The target is a lysozyme inhibitor LprI-like N-terminal domain-containing protein from Pseudomonadota.

Target sequence: MKSLPPALALLAIATLAQAQEPTYNPAYAACMDKAGGVTAGMIDCIGTELATQDRRLNAAYRTLGQNLTPERRQRLQRTQRLWLQYRDANCDFYADPDGGSLARVAANECVLRETTERAAELERLR

Starting minibinder sequence: MLFEVTVRGKTYEVEAEDAEDAAFKLLGKNPVWIDYPDGDPDTYYFLILDEDGNEVEIKVRRLD

Backbone model:
Amino acid sequence: MKSLPPALALLAIATLAQAQEPTYNPAYAACMDKAGGVTAGMIDCIGTELATQDRRLNAAYRTLGQNLTPERRQRLQRTQRLWLQYRDANCDFYADPDGGSLARVAANECVLRETTERAAELERLR
Amino acid sequence: MLFEVTVRGKTYEVEAEDAEDAAFKLLGKNPVWIDYPDGDPDTYYFLILDEDGNEVEIKVRRLD
């Protein structure tokens, strides 16, 4: 008398790797809605959020560096200098002189996005 | 708090909430923090880029 072995159901858990969207303060979205597509208002909203993300970036860099050997801190500093040059050059490319107010908004959004993404990257490396 | 901010060989005294605020108040720009191994705990270093893309280092020292 032998029972048949139960069928082994293999559950394949597929994890989807999704790119993380930049996370801004809820006040940013409200500010942009209030600006109603007006360039000066949009740039003000971006600038306000950027001030927050600049502080976040610097805090993330400092925290990461505190846990590194002196050699790795030097490597982190070099990477941060290269990132600053990249952000500046890349976002300046968005400032198309023939693109008017849309290009100006795009350049400012580029700086905010790059800064926010770098801050998040440094936070993940802790 | 009182800070000494040195940039391009010139030194300024700035009243600010912290070192990052001291640099911002002097420069009108949000600076990027850099770190030096074995640095003085009361001394802070930041970077900005000038109009030509050159690094400008900002040294901030707490005075009080």

All structures and effects on binding described here were predicted by computation, not measured.

## Candidate 1: Leu49Val

Leu49Val scored below the starting design, which remained the incumbent. On binder strand 4, both side chains lay against the target's Leu84, Gln85 and Asp88, though the shorter valine probably filled the site less well. Elsewhere, binder Asp35 lost its backbone hydrogen bond to target Gln77.

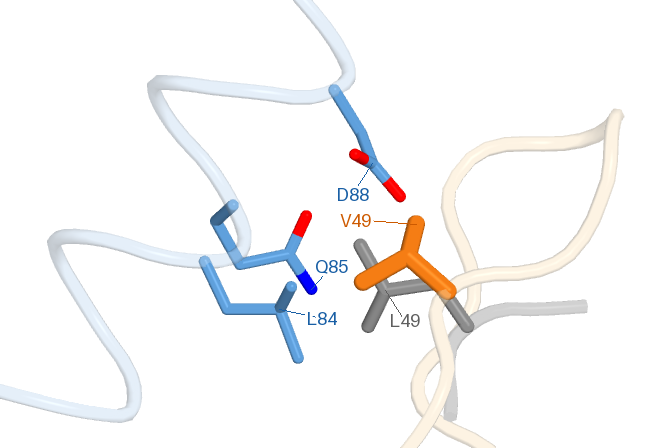
Leu49Val, with the old side chain gray, the new one orange, and target Leu84, Gln85 and Asp88 blue. In every panel, a dashed line is a polar contact in that particular model; the text goes by what most predictions agree on, which may be fewer bonds.

## Candidate 2: Asp18Met

Predicted binding was weaker with Asp18Met. The loop aspartate had formed a salt bridge with target Arg55, whereas neutral methionine found no lasting partner. Binder Glu20 also lost its contacts with that arginine and its hydrogen bond to target Asn58.

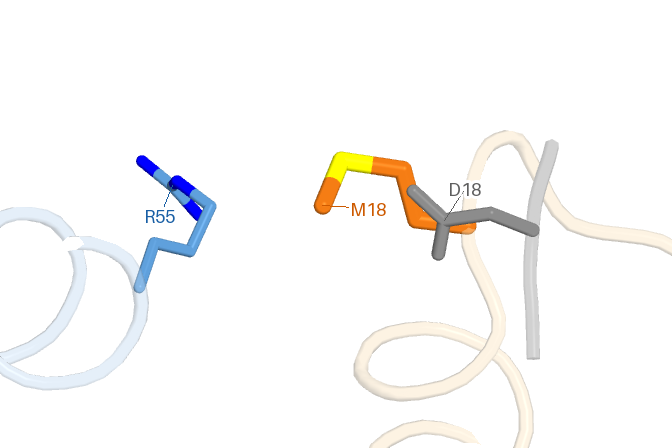
Asp18Met beside target Arg55.

## Candidate 3: Pro37Phe

Pro37Phe brought a large predicted loss. This loop proline had rested against target Pro70 and Gln74. The variant could not be placed reliably on the target, so lost loop rigidity and excess bulk were only possible explanations.

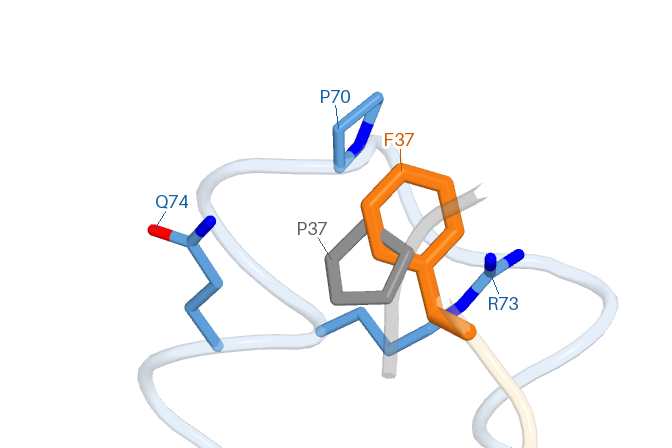
Pro37Phe with target Pro70, Arg73 and Gln74.

## Candidate 4: Tyr36Ala

Tyr36Ala scored above the starting design and became the incumbent. The loop gave up a hydrogen bond to target Arg81, but binder Ile34 gained backbone hydrogen bonds to target Tyr61 and Gln77 and packing against Gln80. Removing the ring may have let strand 3 settle better, outweighing the loss of binder Asp35's bond to target Gln77 and binder Leu47's contact with target Leu84.

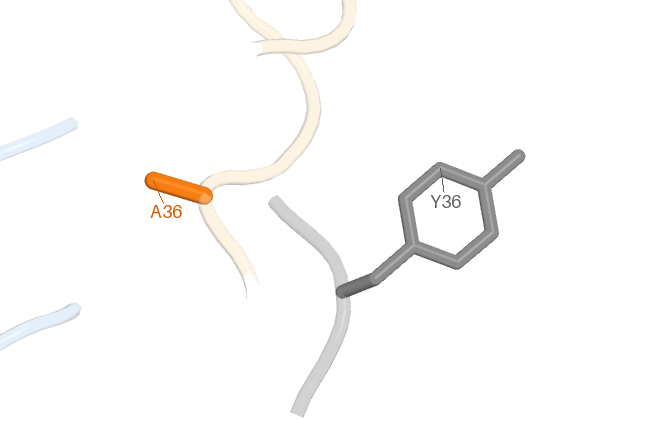
Tyr36Ala, with the previous binder superimposed on the new pose.

## Candidate 5: Asn30Ser

Asn30Ser was predicted to weaken binding. At this loop position, serine still touched and hydrogen-bonded to target Asp54, while binder Ile34 lost contact with target Gln80. The smaller side chain may simply have offered less surface for packing.

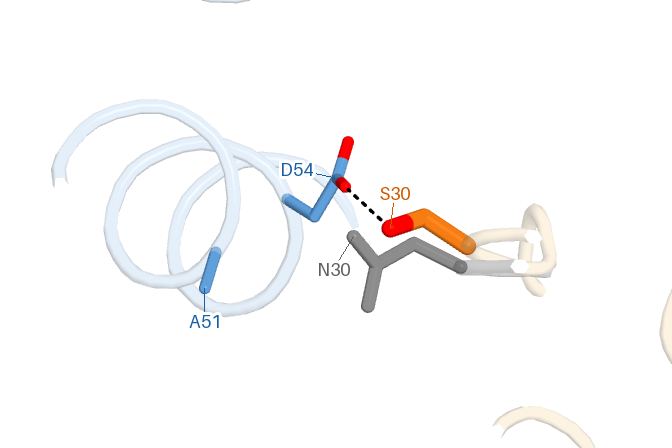
Asn30Ser near target Ala51 and Asp54.

## Candidate 6: Asn54Glu

Asn54Glu scored about level with the incumbent and was not kept. Neither residue at this position on binder strand 5 engaged the target consistently, which probably left the added charge with little to do.

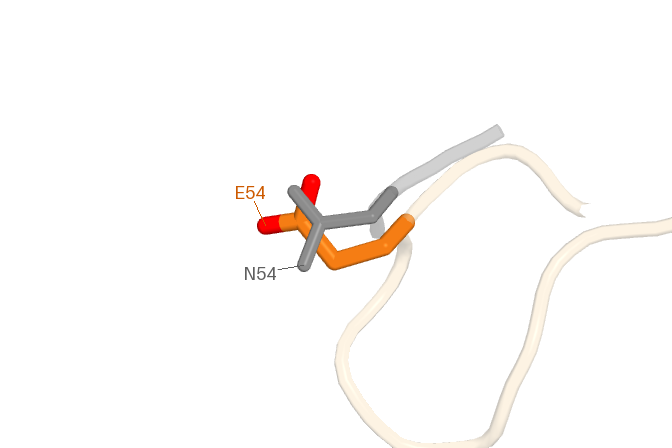
Asn54Glu on the binder, with no target residue close enough to show.

## Candidate 7: Ile34Gln

With Ile34Gln, predicted binding was much weaker. The strand 3 isoleucine had packed against target Gln77, Gln80 and Arg81 while its backbone bonded to Tyr61 and Gln77. No dependable pose emerged for glutamine, suggesting that a branched, nonpolar side chain helped seat this strand.

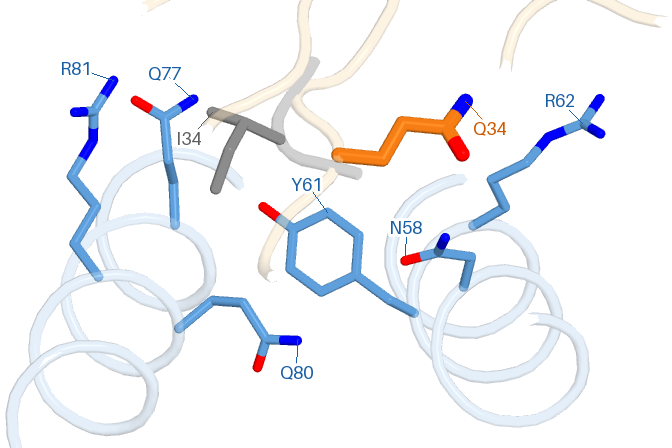
Ile34Gln overlaid on the earlier pose, with target Asn58, Tyr61, Arg62, Gln77, Gln80 and Arg81.

## Candidate 8: Leu49Gln

Leu49Gln scored far below the incumbent. Glutamine kept contact with target Asp88 but let go of Leu84 and Gln85, and binder Gly53 lost its backbone hydrogen bond to the latter. Although binder Leu47 regained target Leu84, a polar amide appeared to be a poor substitute for leucine's hydrophobic surface.

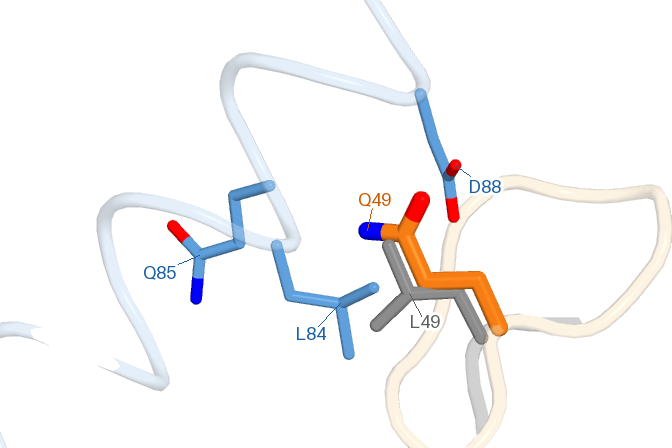
Leu49Gln facing target Leu84, Gln85 and Asp88.

## Candidate 9: Leu47Tyr

A large predicted loss followed Leu47Tyr. The strand 4 residue still met target Arg81, but binder Ile34 came away from target Gln80 and Arg81, and binder Asp38 lost its salt bridge to target Arg73. The larger ring may have pushed neighboring parts of the interface apart.

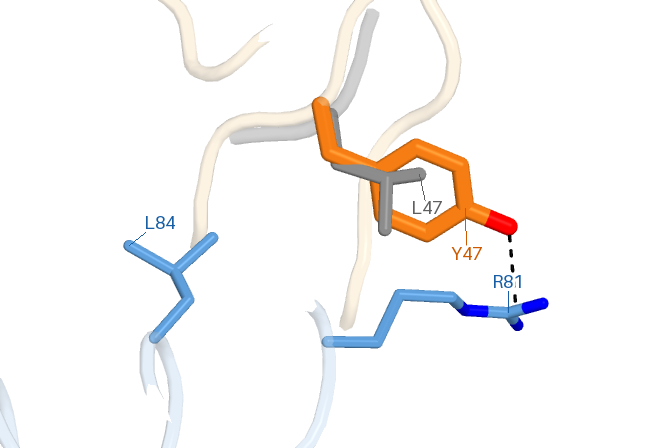
Leu47Tyr with target Arg81 and Leu84.

## Candidate 10: Glu55Gln

Glu55Gln was predicted to weaken binding greatly. Removing this strand 5 charge replaced a salt bridge to target Arg81 with a hydrogen bond to its backbone. The glutamine touched target Gln85, but binder Leu49 and Gly53 lost that residue, and binder Ile34 lost its bond to target Gln77. A new bridge from binder Glu57 to target Arg81 evidently did not compensate.

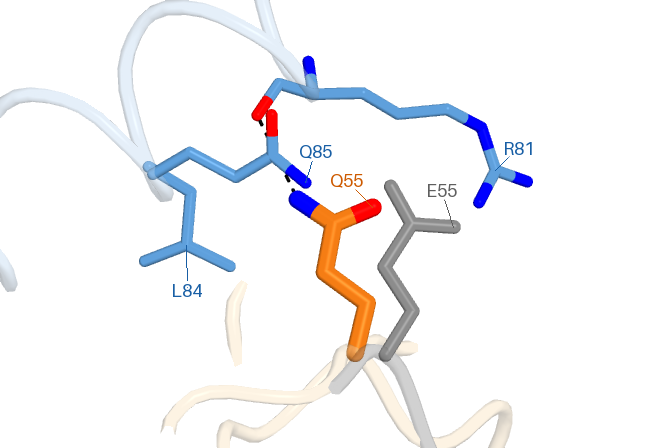
Glu55Gln alongside target Arg81, Leu84 and Gln85.

## Candidate 11: Glu55Phe

Glu55Phe also scored far below the incumbent. The ring spread across target Arg81, Leu84 and Gln85, but the salt bridge disappeared, as did binder Gly53's bond to target Gln85. Together with the glutamine result, this suggested that charge mattered more here than broader packing.

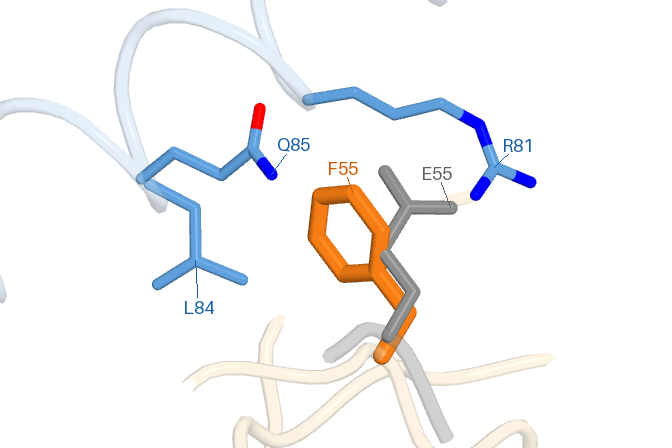
Glu55Phe against target Arg81, Leu84 and Gln85.

## Candidate 12: Asp38Asn

Predicted binding fell sharply with Asp38Asn. The loop lost its salt bridge to target Arg73, and binder Ile34 stopped packing against target Gln80 and Arg81, although binder Leu47 picked up target Leu84. Since asparagine is nearly the same size as aspartate, the missing charge was the likely cause.

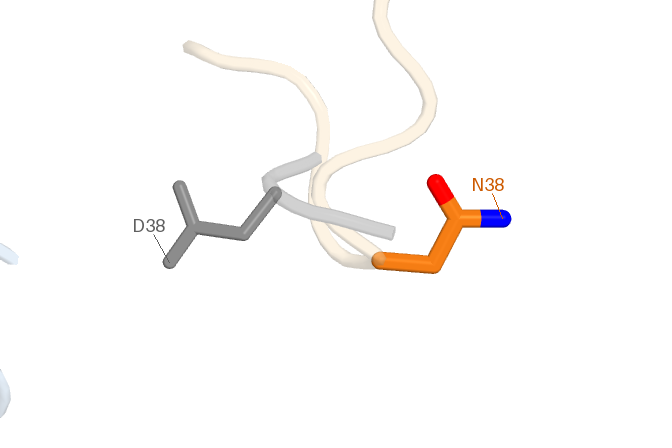
Asp38Asn, with the previous binder overlaid on the new pose.

## Candidate 13: Trp33Leu

Trp33Leu gave a predicted gain and was carried forward. On strand 3, leucine preserved the backbone hydrogen bond to target Asn58 and the packing against Asn58, Tyr61 and Arg62. Binder Val32 now reached target Leu57, and binder Glu57 bridged to target Arg81. Binder Leu47 shifted from target Arg81 to Leu84, while binder Ile34 lost target Gln80. The smaller side chain may have allowed a closer overall fit.

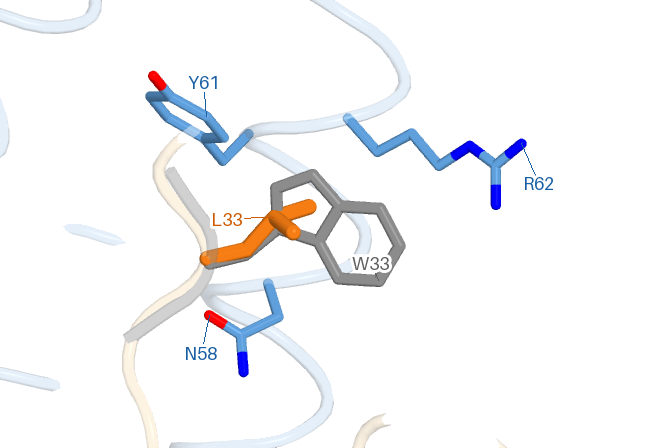
Trp33Leu among target Asn58, Tyr61 and Arg62.

## Candidate 14: Asn30Phe

Asn30Phe was predicted to strengthen binding and joined the incumbent. The loop traded its hydrogen bond to target Asp54 for packing across Asp54, Arg55 and Asn58. Even polar residues have carbon-rich stems for a ring to cover, which plausibly explained the gain. Binder Leu47 also recovered target Arg81, while binder Glu20 stopped packing against target Asn58.

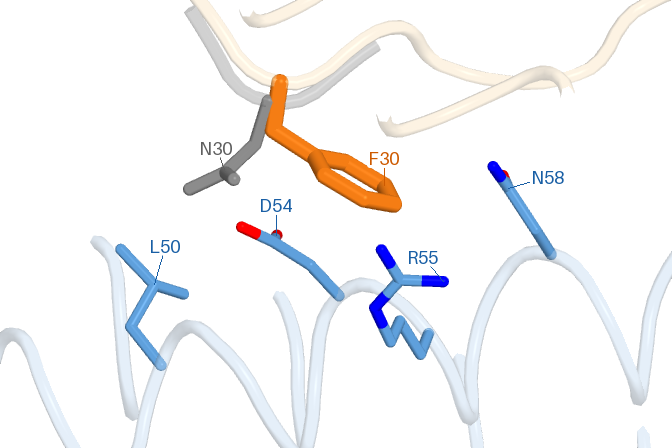
Asn30Phe with target Leu50, Asp54, Arg55 and Asn58.

## Candidate 15: Glu57Trp

Glu57Trp produced a large predicted loss. The strand 5 glutamate had paired with target Arg81, a salt bridge that bulky, neutral tryptophan could not form. The variant's placement was too uncertain to separate the effects of charge and size.

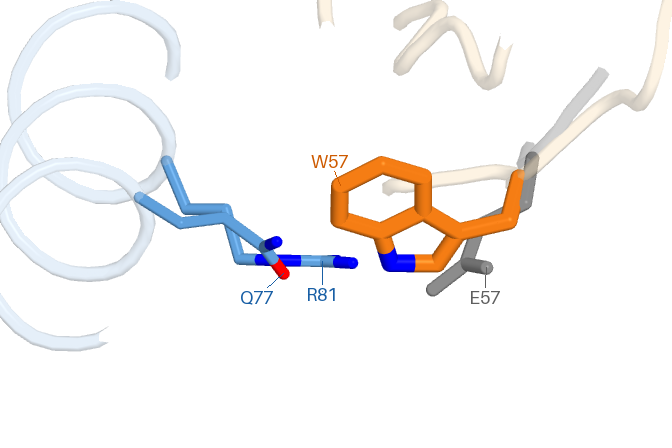
Glu57Trp superimposed on the earlier pose, with target Gln77 and Arg81.

## Candidate 16: Pro31Gly

Pro31Gly left predicted binding about the same, and the incumbent kept its proline. This loop residue bonded to target Asn58 through its backbone, which glycine could also do. Binder Glu20 gained a salt bridge to target Arg55 without a clear net benefit.

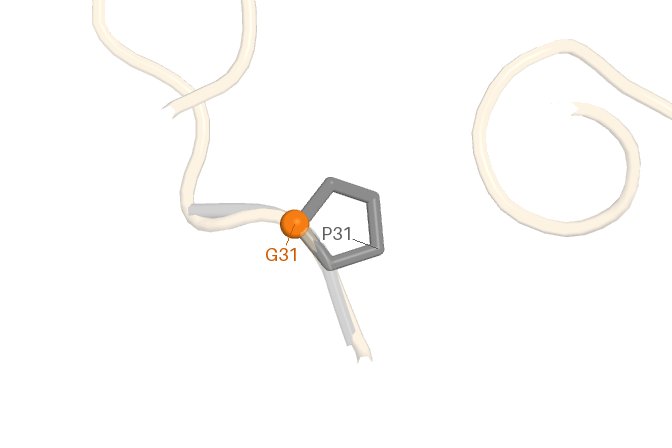
Pro31Gly in the binder loop, with no target residue drawn.

## Candidate 17: Ile34Gln

Ile34Gln, now made alongside binder Leu33 and Phe30, again scored far below the incumbent. Isoleucine had packed against target Gln77 and Arg81, with backbone bonds to Tyr61 and Gln77. Once more the variant had no reliable pose, suggesting that the newer substitutions had not relieved the dependence on this side chain.

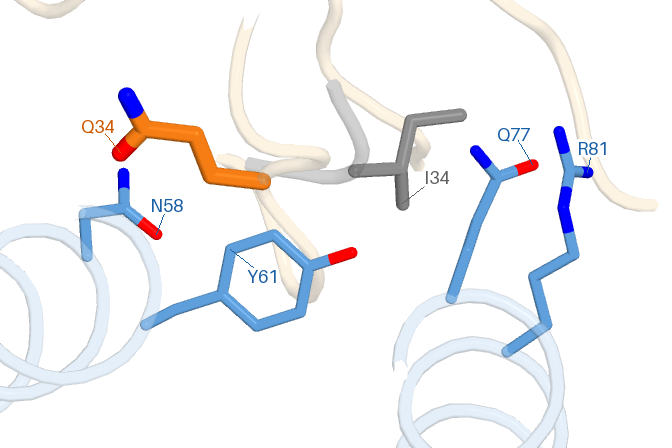
Ile34Gln placed on the earlier pose, with target Asn58, Tyr61, Gln77 and Arg81.

## Candidate 18: Asp21Glu

Asp21Glu scored roughly even with the incumbent and was not adopted. Both acids only grazed target Arg55 from binder helix 1, so the extra length apparently added nothing useful.

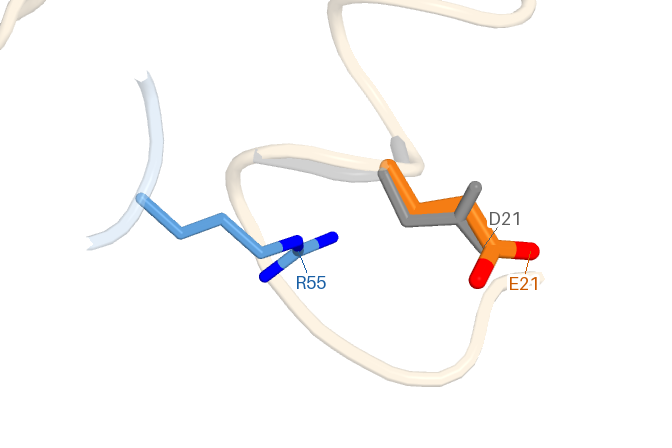
Asp21Glu near target Arg55.

## Candidate 19: Phe30Ser

Predicted binding was weaker with Phe30Ser. Serine restored a hydrogen bond to target Asp54 but no longer covered Arg55 or Asn58, and binder Ile34 and Glu57 lost their contacts with target Arg81. Serine had now scored below both asparagine and phenylalanine, consistent with coverage mattering more than that bond.

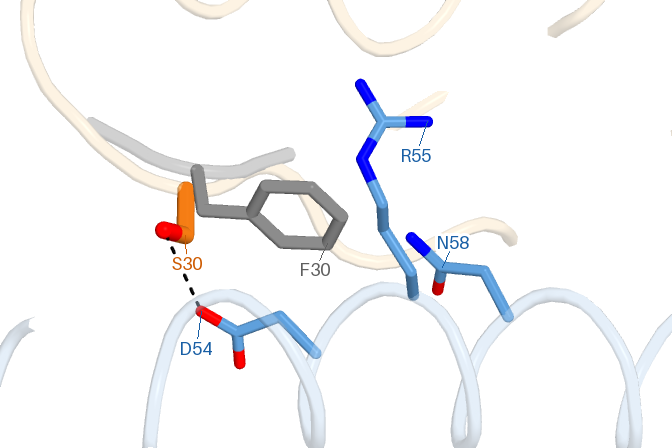
Phe30Ser beside target Asp54, Arg55 and Asn58.

## What the predictions favor

The best design was candidate 14, carrying Asn30Phe + Trp33Leu + Tyr36Ala. It scored far above the start, and its interface was predicted with confidence.

Final sequence: MLFEVTVRGKTYEVEAEDAEDAAFKLLGKFPVLIDAPDGDPDTYYFLILDEDGNEVEIKVRRLD

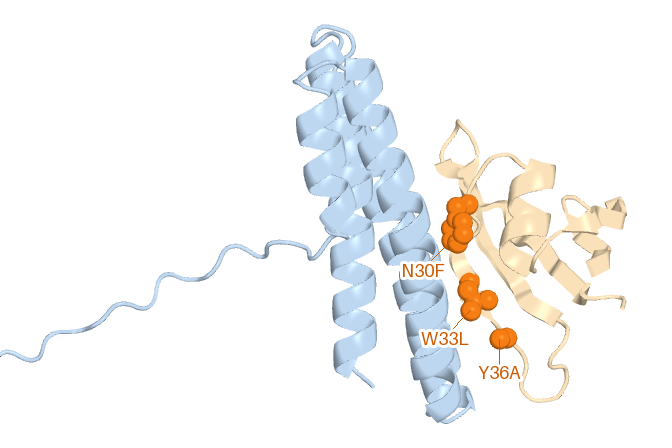
The final complex, with the target pale blue, the binder pale orange and the substituted side chains as orange spheres.

Against this helical site, the predictions favor well-sized nonpolar side chains on the binder: Phe30 over target Asp54, Arg55 and Asn58; Leu33 against target Tyr61 and Arg62; Ile34 against target Gln77 and Arg81; and Leu47 and Leu49 around target Leu84. Backbone hydrogen bonds from binder positions 31, 33, 34 and 53 accompany that packing, and alanine is preferred to tyrosine at 36.

They also favor acids facing the target's arginines, with binder Asp18 at Arg55, Asp38 at Arg73, and Glu55 and Glu57 at Arg81. They argue against neutralizing those acids, putting glutamine at binder position 34 or 49, shrinking 30 or 49, or introducing aromatic rings at 37 or 47. The substitutions tried at binder positions 21, 31 and 54 made little predicted difference.